Client: How can a binder satisfy an exposed strand backbone while also fitting a neighbouring helix that mixes greasy and polar side chains? That is the problem at this site on dynein light chain from Schistosomatidae.

The target sequence is: MEISPNLIESSETKALVCHTDMSQSMQDDIITICLKYWNSCHSSLDTPACIKNALDKKYGSAWHCIIGDEYNSCVTHDSQCFLDFKFEKKSFMVYKTSL

The starting nanobody is: QVQLVESGGGLVQAGGSLRLSCAASGRISSLISMGWYRQAPGKQRELVAAILSDGFTNYGDFVKGRFTISRGNAKNTVYLQMNSLSVEDTAVYYCAARSRVFFVDRDGNPTSRLYWGQGTQVTVSS

Backbone model:
């Protein structure tokens, strides 16, 4: 029997938090924001820019967003404002600095 | 797949101290945080303290420096040192742990699994 698209999505879709100093509620919210723009792929928009702009509006500037396959990183960031997670083999890193 | 066992609750005089312990077993490498919540009669469960796998800690506003969360030498145990206790601290204290794995539904809403212990009673007498 054919498996419905909803069943397939609910059974296998995961995000894995790698490193963070954010509260749990902030992690939930920021992952939601990142995946909203990731899933709404449109050729007219740059996904990291959309995520950064949304975070700036919600949490104040200045946020930074990096999306890639595999990379090493070292950044300085504001306290409680760093999140690094994986979703569908992509790495997402968001963090806030002072202006 | 994670089980949490609290210990260290009991009766204590106001101004006294108490230390709670929570031991985790199972797939503890999959956890992003462990911590403590409390629930007094007629009140909602509230965060007391949490410690993330990287060591960052946060506390509920009511703690005001009186409590300290720490992790044991092995990563499977957390402690809550509670000092300067008052009758308002009387509650059931629950160990909690949260998975670093988020499940994402078809609308893109992430959820992570939260594990709870059975709770340990802390009673502060005046």
């Amino acid at each position: 029997m054919e498996i419905s698209p909803n069943l397939i999505e609910s059974s296998e879709t995961k995000a894995l938090v790698c490193h963070t100093d954010m509260s749990q509620s902030m992690q939930d919210d920021i992952i939601t924001i990142c995946l909203k723009y990731w899933n709404s792929c449109h050729s007219s928009l740059d996904t990291p820019a959309c995520i950064k702009n949304a975070l700036d509006k919600k949490y104040g500037s200045a946020w930074h967003c990096i999306i890639g396959d595999e990379y090493n990183s070292c950044v300085t960031h504001d306290s409680q404002c760093f999140l690094d997670f994986k979703f569908e083999k992509k790495s997402f890193m968001v963090y806030k600095t002072s202006l | 797949q994670v089980q949490l066992v609290e210990s260290g609750g009991g009766l204590v005089q106001a101004g006294g101290s108490l230390r709670l312990s929570c031991a985790a077993s199972g797939r503890i490498s999959s956890l992003i945080s462990m911590g403590w919540y409390r629930q007094a009669p007629g009140k909602q469960r509230e965060l007391v303290a949490a410690i993330l796998s990287d060591g960052f800690t946060n506390y509920g506003d009511f703690v005001k420096g009186r409590f300290t969360i720490s992790r044991g030498n092995a990563k499977n145990t957390v402690y809550l040192q509670m000092n300067s206790l008052s009758v308002e601290d009387t509650a059931v204290y629950y160990c909690a742990a949260r998975s670093r794995v988020f499940f994402v539904d078809r609308d893109g809403n992430p959820t992570s699994r939260l594990y709870w212990g059975q709770g340990t009673q802390v009673t502060v007498s005046s």

Consultant: The binder's CDR3 loop pairs with the backbone of target T13, A15 and V17 and reaches the helix, while CDR2 lies against target T20 and D21. All structures and outcomes here are computed from models of the interface, not measured.

Client: What does R100->K do in the binder's CDR3?

Consultant: It scores below the starting design, which remains our reference, the best design so far. Arginine rests on target L16 and hydrogen-bonds to the backbone of V17 and C18. The lysine candidate has no reliable pose, which suggests that positive charge alone cannot replace arginine's broad hydrogen-bonding group.

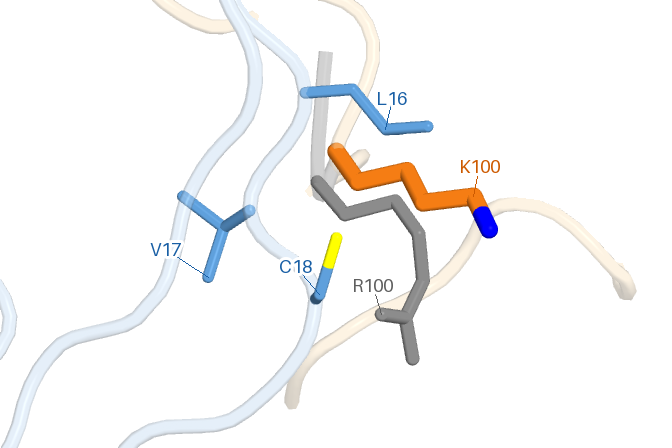
R100->K is overlaid on the reference pose, with the old side chain gray, the new one orange, and target L16, V17 and C18 blue. The close-ups each come from a single predicted structure, whose polar contacts are dashed; only those that persist from model to model count as bonds in the text.

Client: And F102->Y, in the same loop?

Consultant: Predicted affinity rises sharply, and this candidate becomes the reference. Both rings lie against target V17, D28 and I31, and both residues pair with the A15 backbone. Tyrosine loses the packing on A15 but adds hydrogen bonds to Q24 and D28, so its hydroxyl probably satisfies the polar rim of a partly hydrophobic pocket.

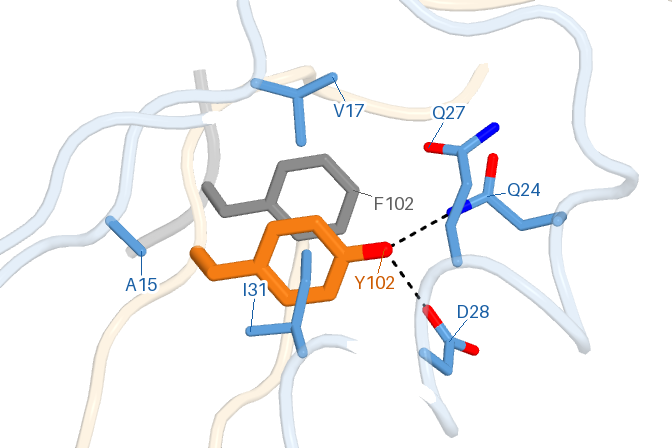
F102->Y is shown among target A15, V17, Q24, D28 and I31.

Client: What about P110->N, further along CDR3?

Consultant: It scores far below the reference. Proline covers target I31, T32 and L35 on the helix, whereas the asparagine candidate cannot be placed with confidence. A flexible, polar residue may sacrifice both nonpolar contact and loop shape.

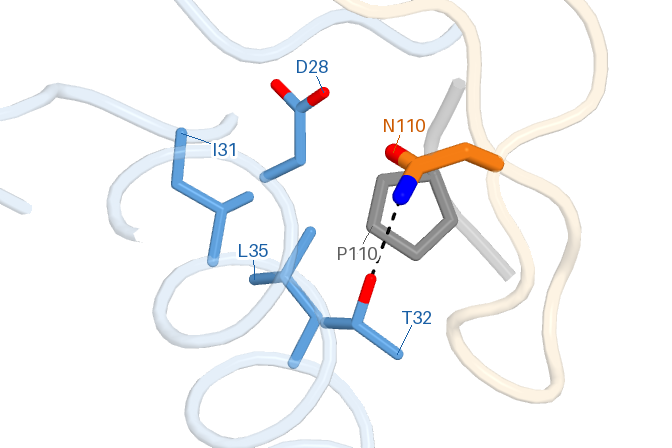
P110->N appears beside target I31, T32 and L35.

Client: How does G108->Q in CDR3 fare?

Consultant: Predicted binding is much weaker. Glycine only grazes target L35 and N39, and glutamine yields no dependable pose. Such light contacts do not explain the loss, though the loop may need glycine's small size or backbone freedom.

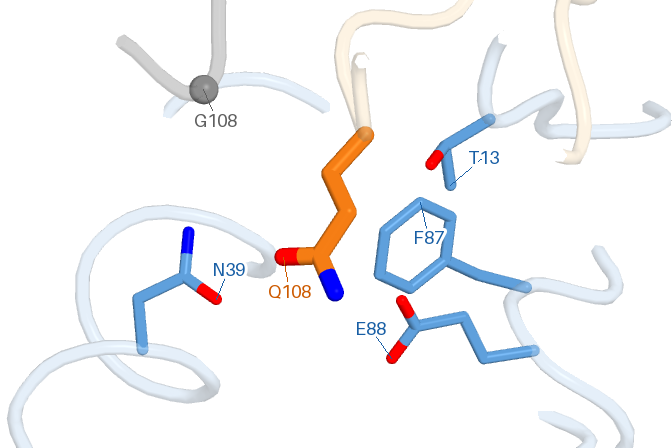
G108->Q is laid onto the reference pose near target T13, N39 and F87.

Client: Suppose N58->Q in CDR2 comes with R98->I in CDR3?

Consultant: The pair is far inferior by the score. Binder N58 brushes target S23 and Q80, and binder R98 leans on target Q24. The new complex is uncertain, and neither substitution can be blamed alone.

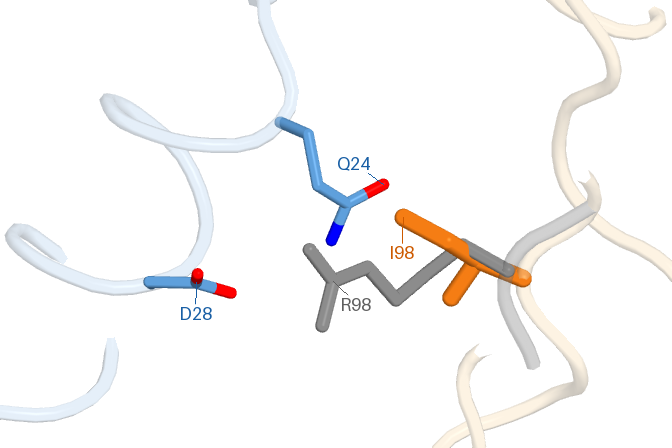
R98->I is overlaid on the reference pose beside target Q24 and D28.

Client: What comes of F56->G in CDR2 with F103->I in CDR3?

Consultant: This candidate scores above the reference, so both substitutions carry forward. Binder F56 rests on target D21, while glycine makes no lasting contact. Isoleucine at 103 keeps the contact with target K14 and adds E12, plausibly along the carbon stems of those charged side chains. Either change could account for the gain.

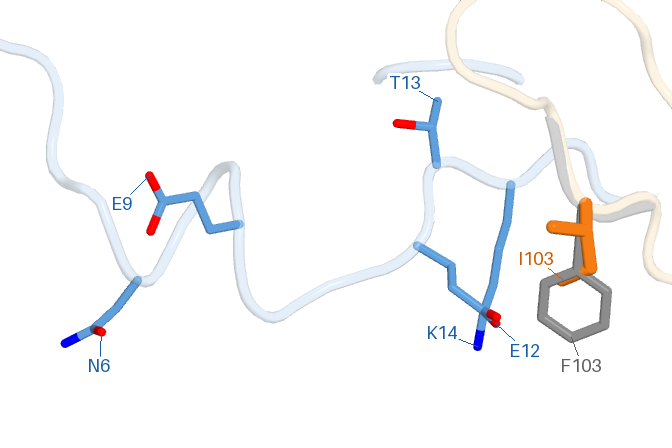
F103->I is shown with target E12, T13 and K14.

Client: And I32->L in CDR1 with V101->F in CDR3?

Consultant: Predicted affinity falls steeply. Binder I32 sits against target V17 and T20, and binder V101 against target K14, but the candidate has no trustworthy pose. Altered branching or the bulky ring might spoil the fit; their effects are not separated.

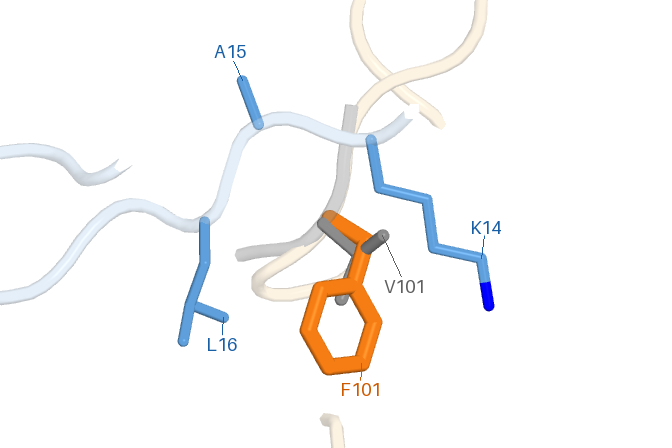
V101->F is placed on the reference pose beside target K14, A15 and L16.

Client: What happens with Y102->L in the binder?

Consultant: It scores far below the reference. Tyrosine fits against target V17 and I31 while bonding to Q24 and D28, and leucine gives no convincing placement. Hydrophobicity without the ring and hydroxyl seems insufficient.

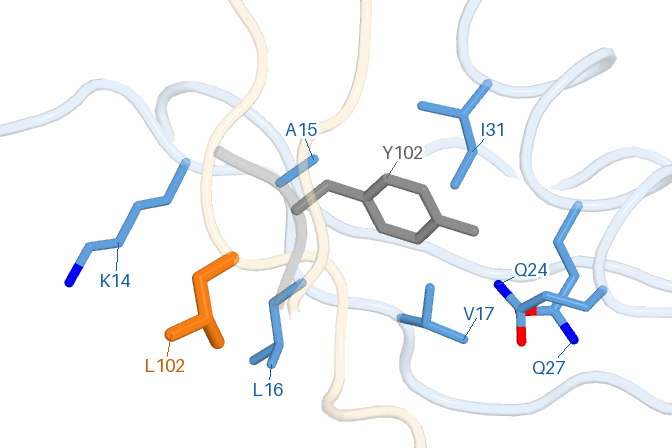
Y102->L is overlaid on the reference pose among target V17, Q24 and I31.

Client: And Y102->S?

Consultant: Predicted binding is again much weaker, and the pose is unresolved. Serine has a hydroxyl, but is probably too short to carry it to target Q24 and D28 or to cover V17 and I31.

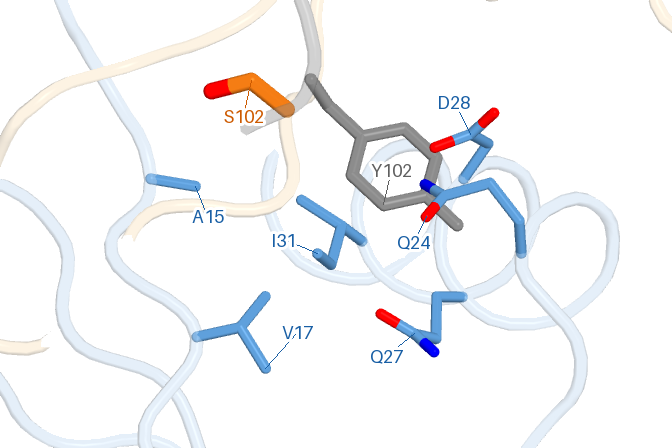
Y102->S appears with target V17, Q24, D28 and I31.

Client: How does the binder take R100->Y?

Consultant: The result is far inferior by the score. Arginine lies along target L16 and V17 and bonds to the strand backbone, while tyrosine leaves the binding geometry uncertain. Like lysine, it presumably cannot reproduce arginine's reach and arrangement of hydrogen-bond donors.

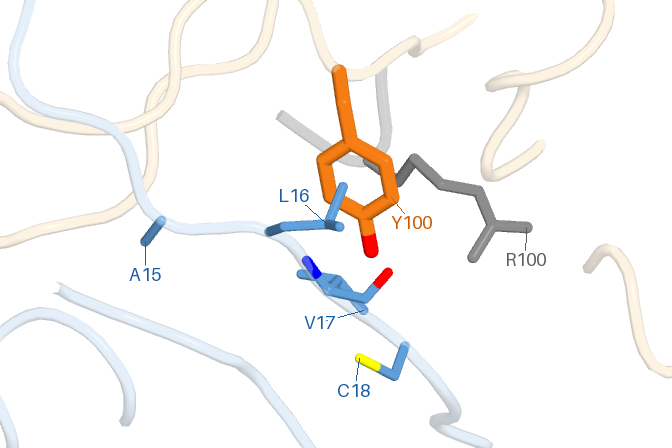
R100->Y is laid onto the reference pose along target L16, V17 and C18.

Client: What does I103->T do in CDR3?

Consultant: Predicted affinity is essentially unchanged, and the reference keeps isoleucine. Threonine only skims target E12, T13 and K14, so isoleucine's closer packing against E12 and K14 appears to contribute little.

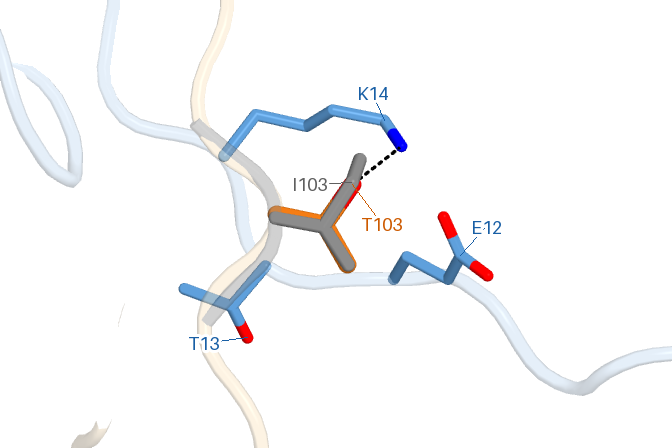
I103->T is shown beside target E12, T13 and K14.

Client: And I103->L?

Consultant: That scores far below the reference. Isoleucine's contacts with target E12 and K14 give way to an uncertain pose, and the contacts do not explain why. Isoleucine and threonine both branch near the backbone, which suits a strand, but phenylalanine also fits here in earlier candidates without that feature.

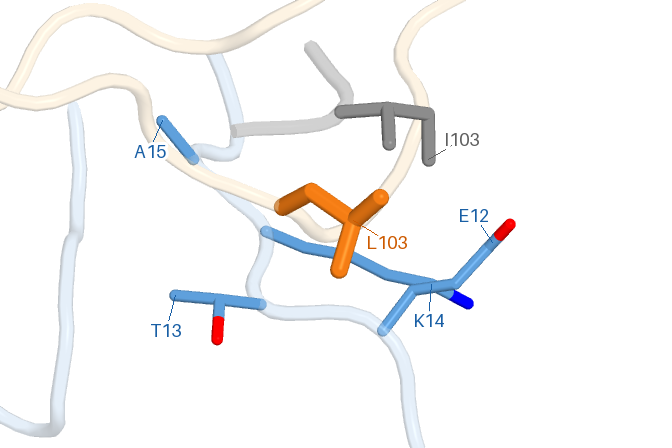
I103->L is overlaid on the reference pose near target E12, T13 and K14.

Client: What if the binder goes back, with Y102->F?

Consultant: Predicted affinity falls a long way. Phenylalanine keeps the backbone bond to target A15 and the packing on V17 and I31, but the hydrogen bonds to Q24 and D28 disappear. The pose also shifts, and binder P110 loses target L35. Since only the hydroxyl differs, this comparison isolates its value.

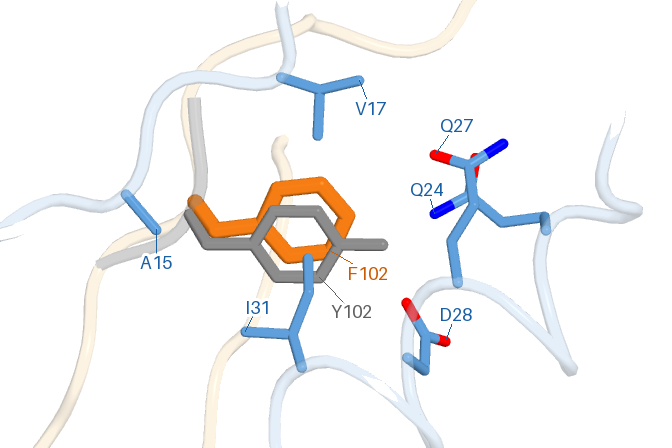
Y102->F appears among target A15, V17, Q24, D28 and I31.

Client: How about L52->T in CDR2?

Consultant: Predicted binding is stronger, making this the new reference. Leucine touches target D21, whereas threonine meets both T20 and D21 and hydrogen-bonds to the T20 backbone. Binder D54 also settles against target H19 and T20 and bonds to the T20 backbone, although binder P110 loses target L35. The smaller, polar residue probably lets CDR2 sit closer.

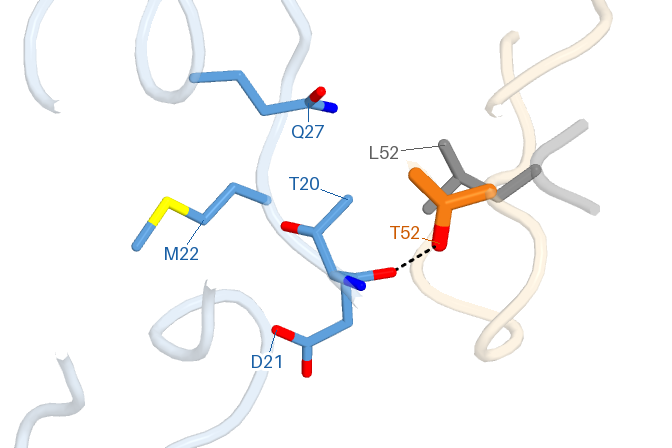
L52->T is shown with target T20, D21 and M22.

Client: What follows from T52->Y in CDR2 plus V104->D in CDR3?

Consultant: Together they score far below the reference, with no credible pose. Binder T52 bonds to target T20, while binder V104 pairs with the target T13 backbone and touches L35. Tyrosine might crowd CDR2, or aspartate might put a charge against a greasy surface, but the pair cannot tell us which.

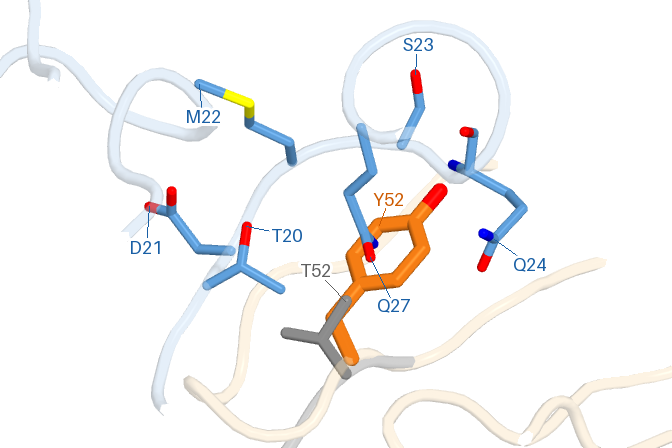
T52->Y is placed on the reference pose near target T20, D21 and M22.

Client: And T57->A in CDR2?

Consultant: It scores about level with the reference, which retains threonine. Both residues hydrogen-bond to target Q80 through their own backbone, which probably explains why the side chain matters little.

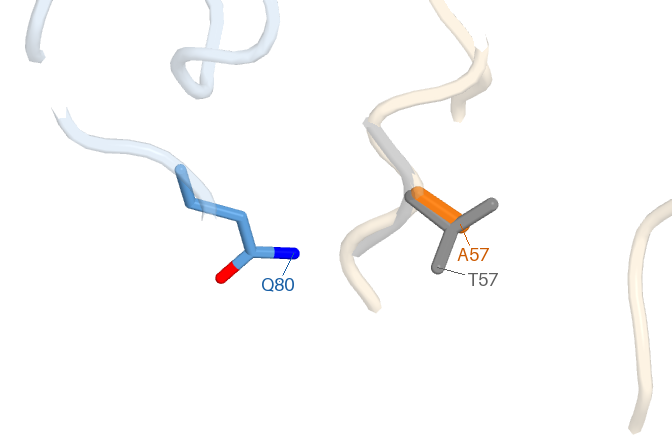
T57->A appears beside target Q80.

Client: What does R100->Y do now that the binder carries T52?

Consultant: Predicted binding is much weaker here too. Arginine still holds target L16, V17 and C18, and the tyrosine candidate again lacks a reliable placement. The added CDR2 contacts apparently cannot compensate.

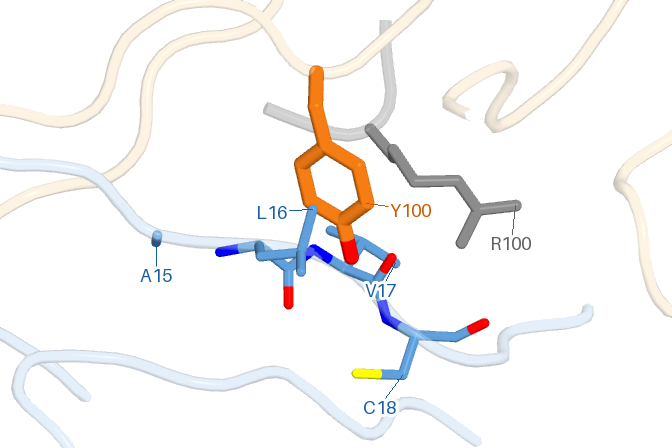
R100->Y is overlaid on the reference pose beside target L16, V17 and C18.

Client: What about R98->K with P110->N, both in CDR3?

Consultant: This candidate is far inferior by the score. Binder R98 meets target Q24 and binder P110 covers target I31 and T32, while their replacements cannot be positioned reliably. P110->N alone is costly in an earlier candidate and may suffice here, so the effect of lysine remains unknown.

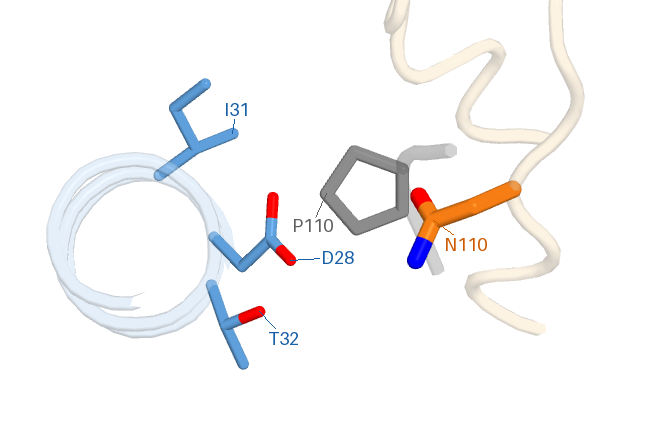
P110->N is shown against target D28, I31 and T32.

Client: And I32->T in CDR1?

Consultant: Predicted affinity falls. Threonine trades isoleucine's packing on target V17 and T20 for a hydrogen bond to Q27. Binder R98 gains a salt bridge to target D28 and binder P110 regains target L35, but packing is lost between binder T52 and target T20, and between binder R100 and target V17. Covering V17 and T20 seems worth more than those gains.

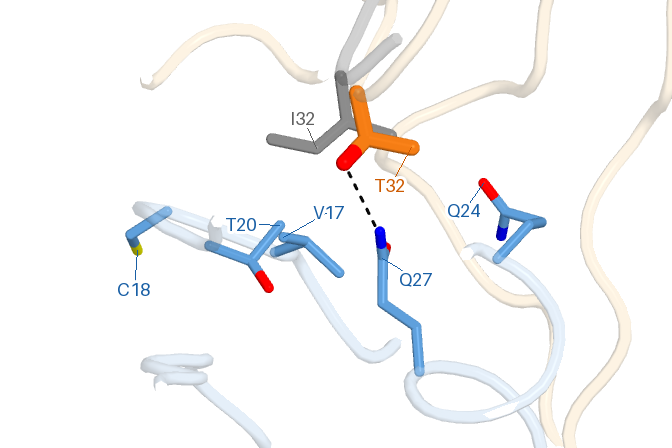
I32->T appears with target V17, T20 and Q27.

Client: Which design comes out best overall?

Consultant: The one carrying L52->T, F56->G, F102->Y and F103->I, which scores far above the start and has a confidently predicted interface.

Its sequence is: QVQLVESGGGLVQAGGSLRLSCAASGRISSLISMGWYRQAPGKQRELVAAITSDGGTNYGDFVKGRFTISRGNAKNTVYLQMNSLSVEDTAVYYCAARSRVYIVDRDGNPTSRLYWGQGTQVTVSS

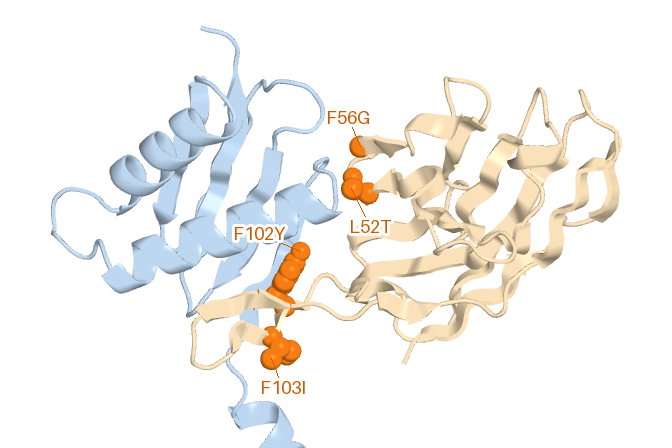
The whole final complex shows the target in pale blue and the binder in pale orange, with side chains that differ from the start as orange spheres.

Client: So what does this target want from a binder?

Consultant: The predictions favor a CDR3 that pairs with the backbone of target T13, A15 and V17, with arginine at binder position 100 along the strand and tyrosine at 102 covering target V17 and I31 while bonding to Q24 and D28. Elsewhere in the binder, they favor proline at 110 against the helix, glycine at 108, hydrophobic isoleucine at 32, and small, hydrogen-bonding threonine at 52. Position 57 tolerates alanine, and 103 tolerates threonine but not leucine.

They disfavor stripping binder Y102 of its ring or hydroxyl, swapping R100 for lysine or tyrosine, and trading the packing at 32 for a polar contact. Binder positions 56, 58, 98, 101 and 104 change only in paired substitutions, so their individual preferences remain open.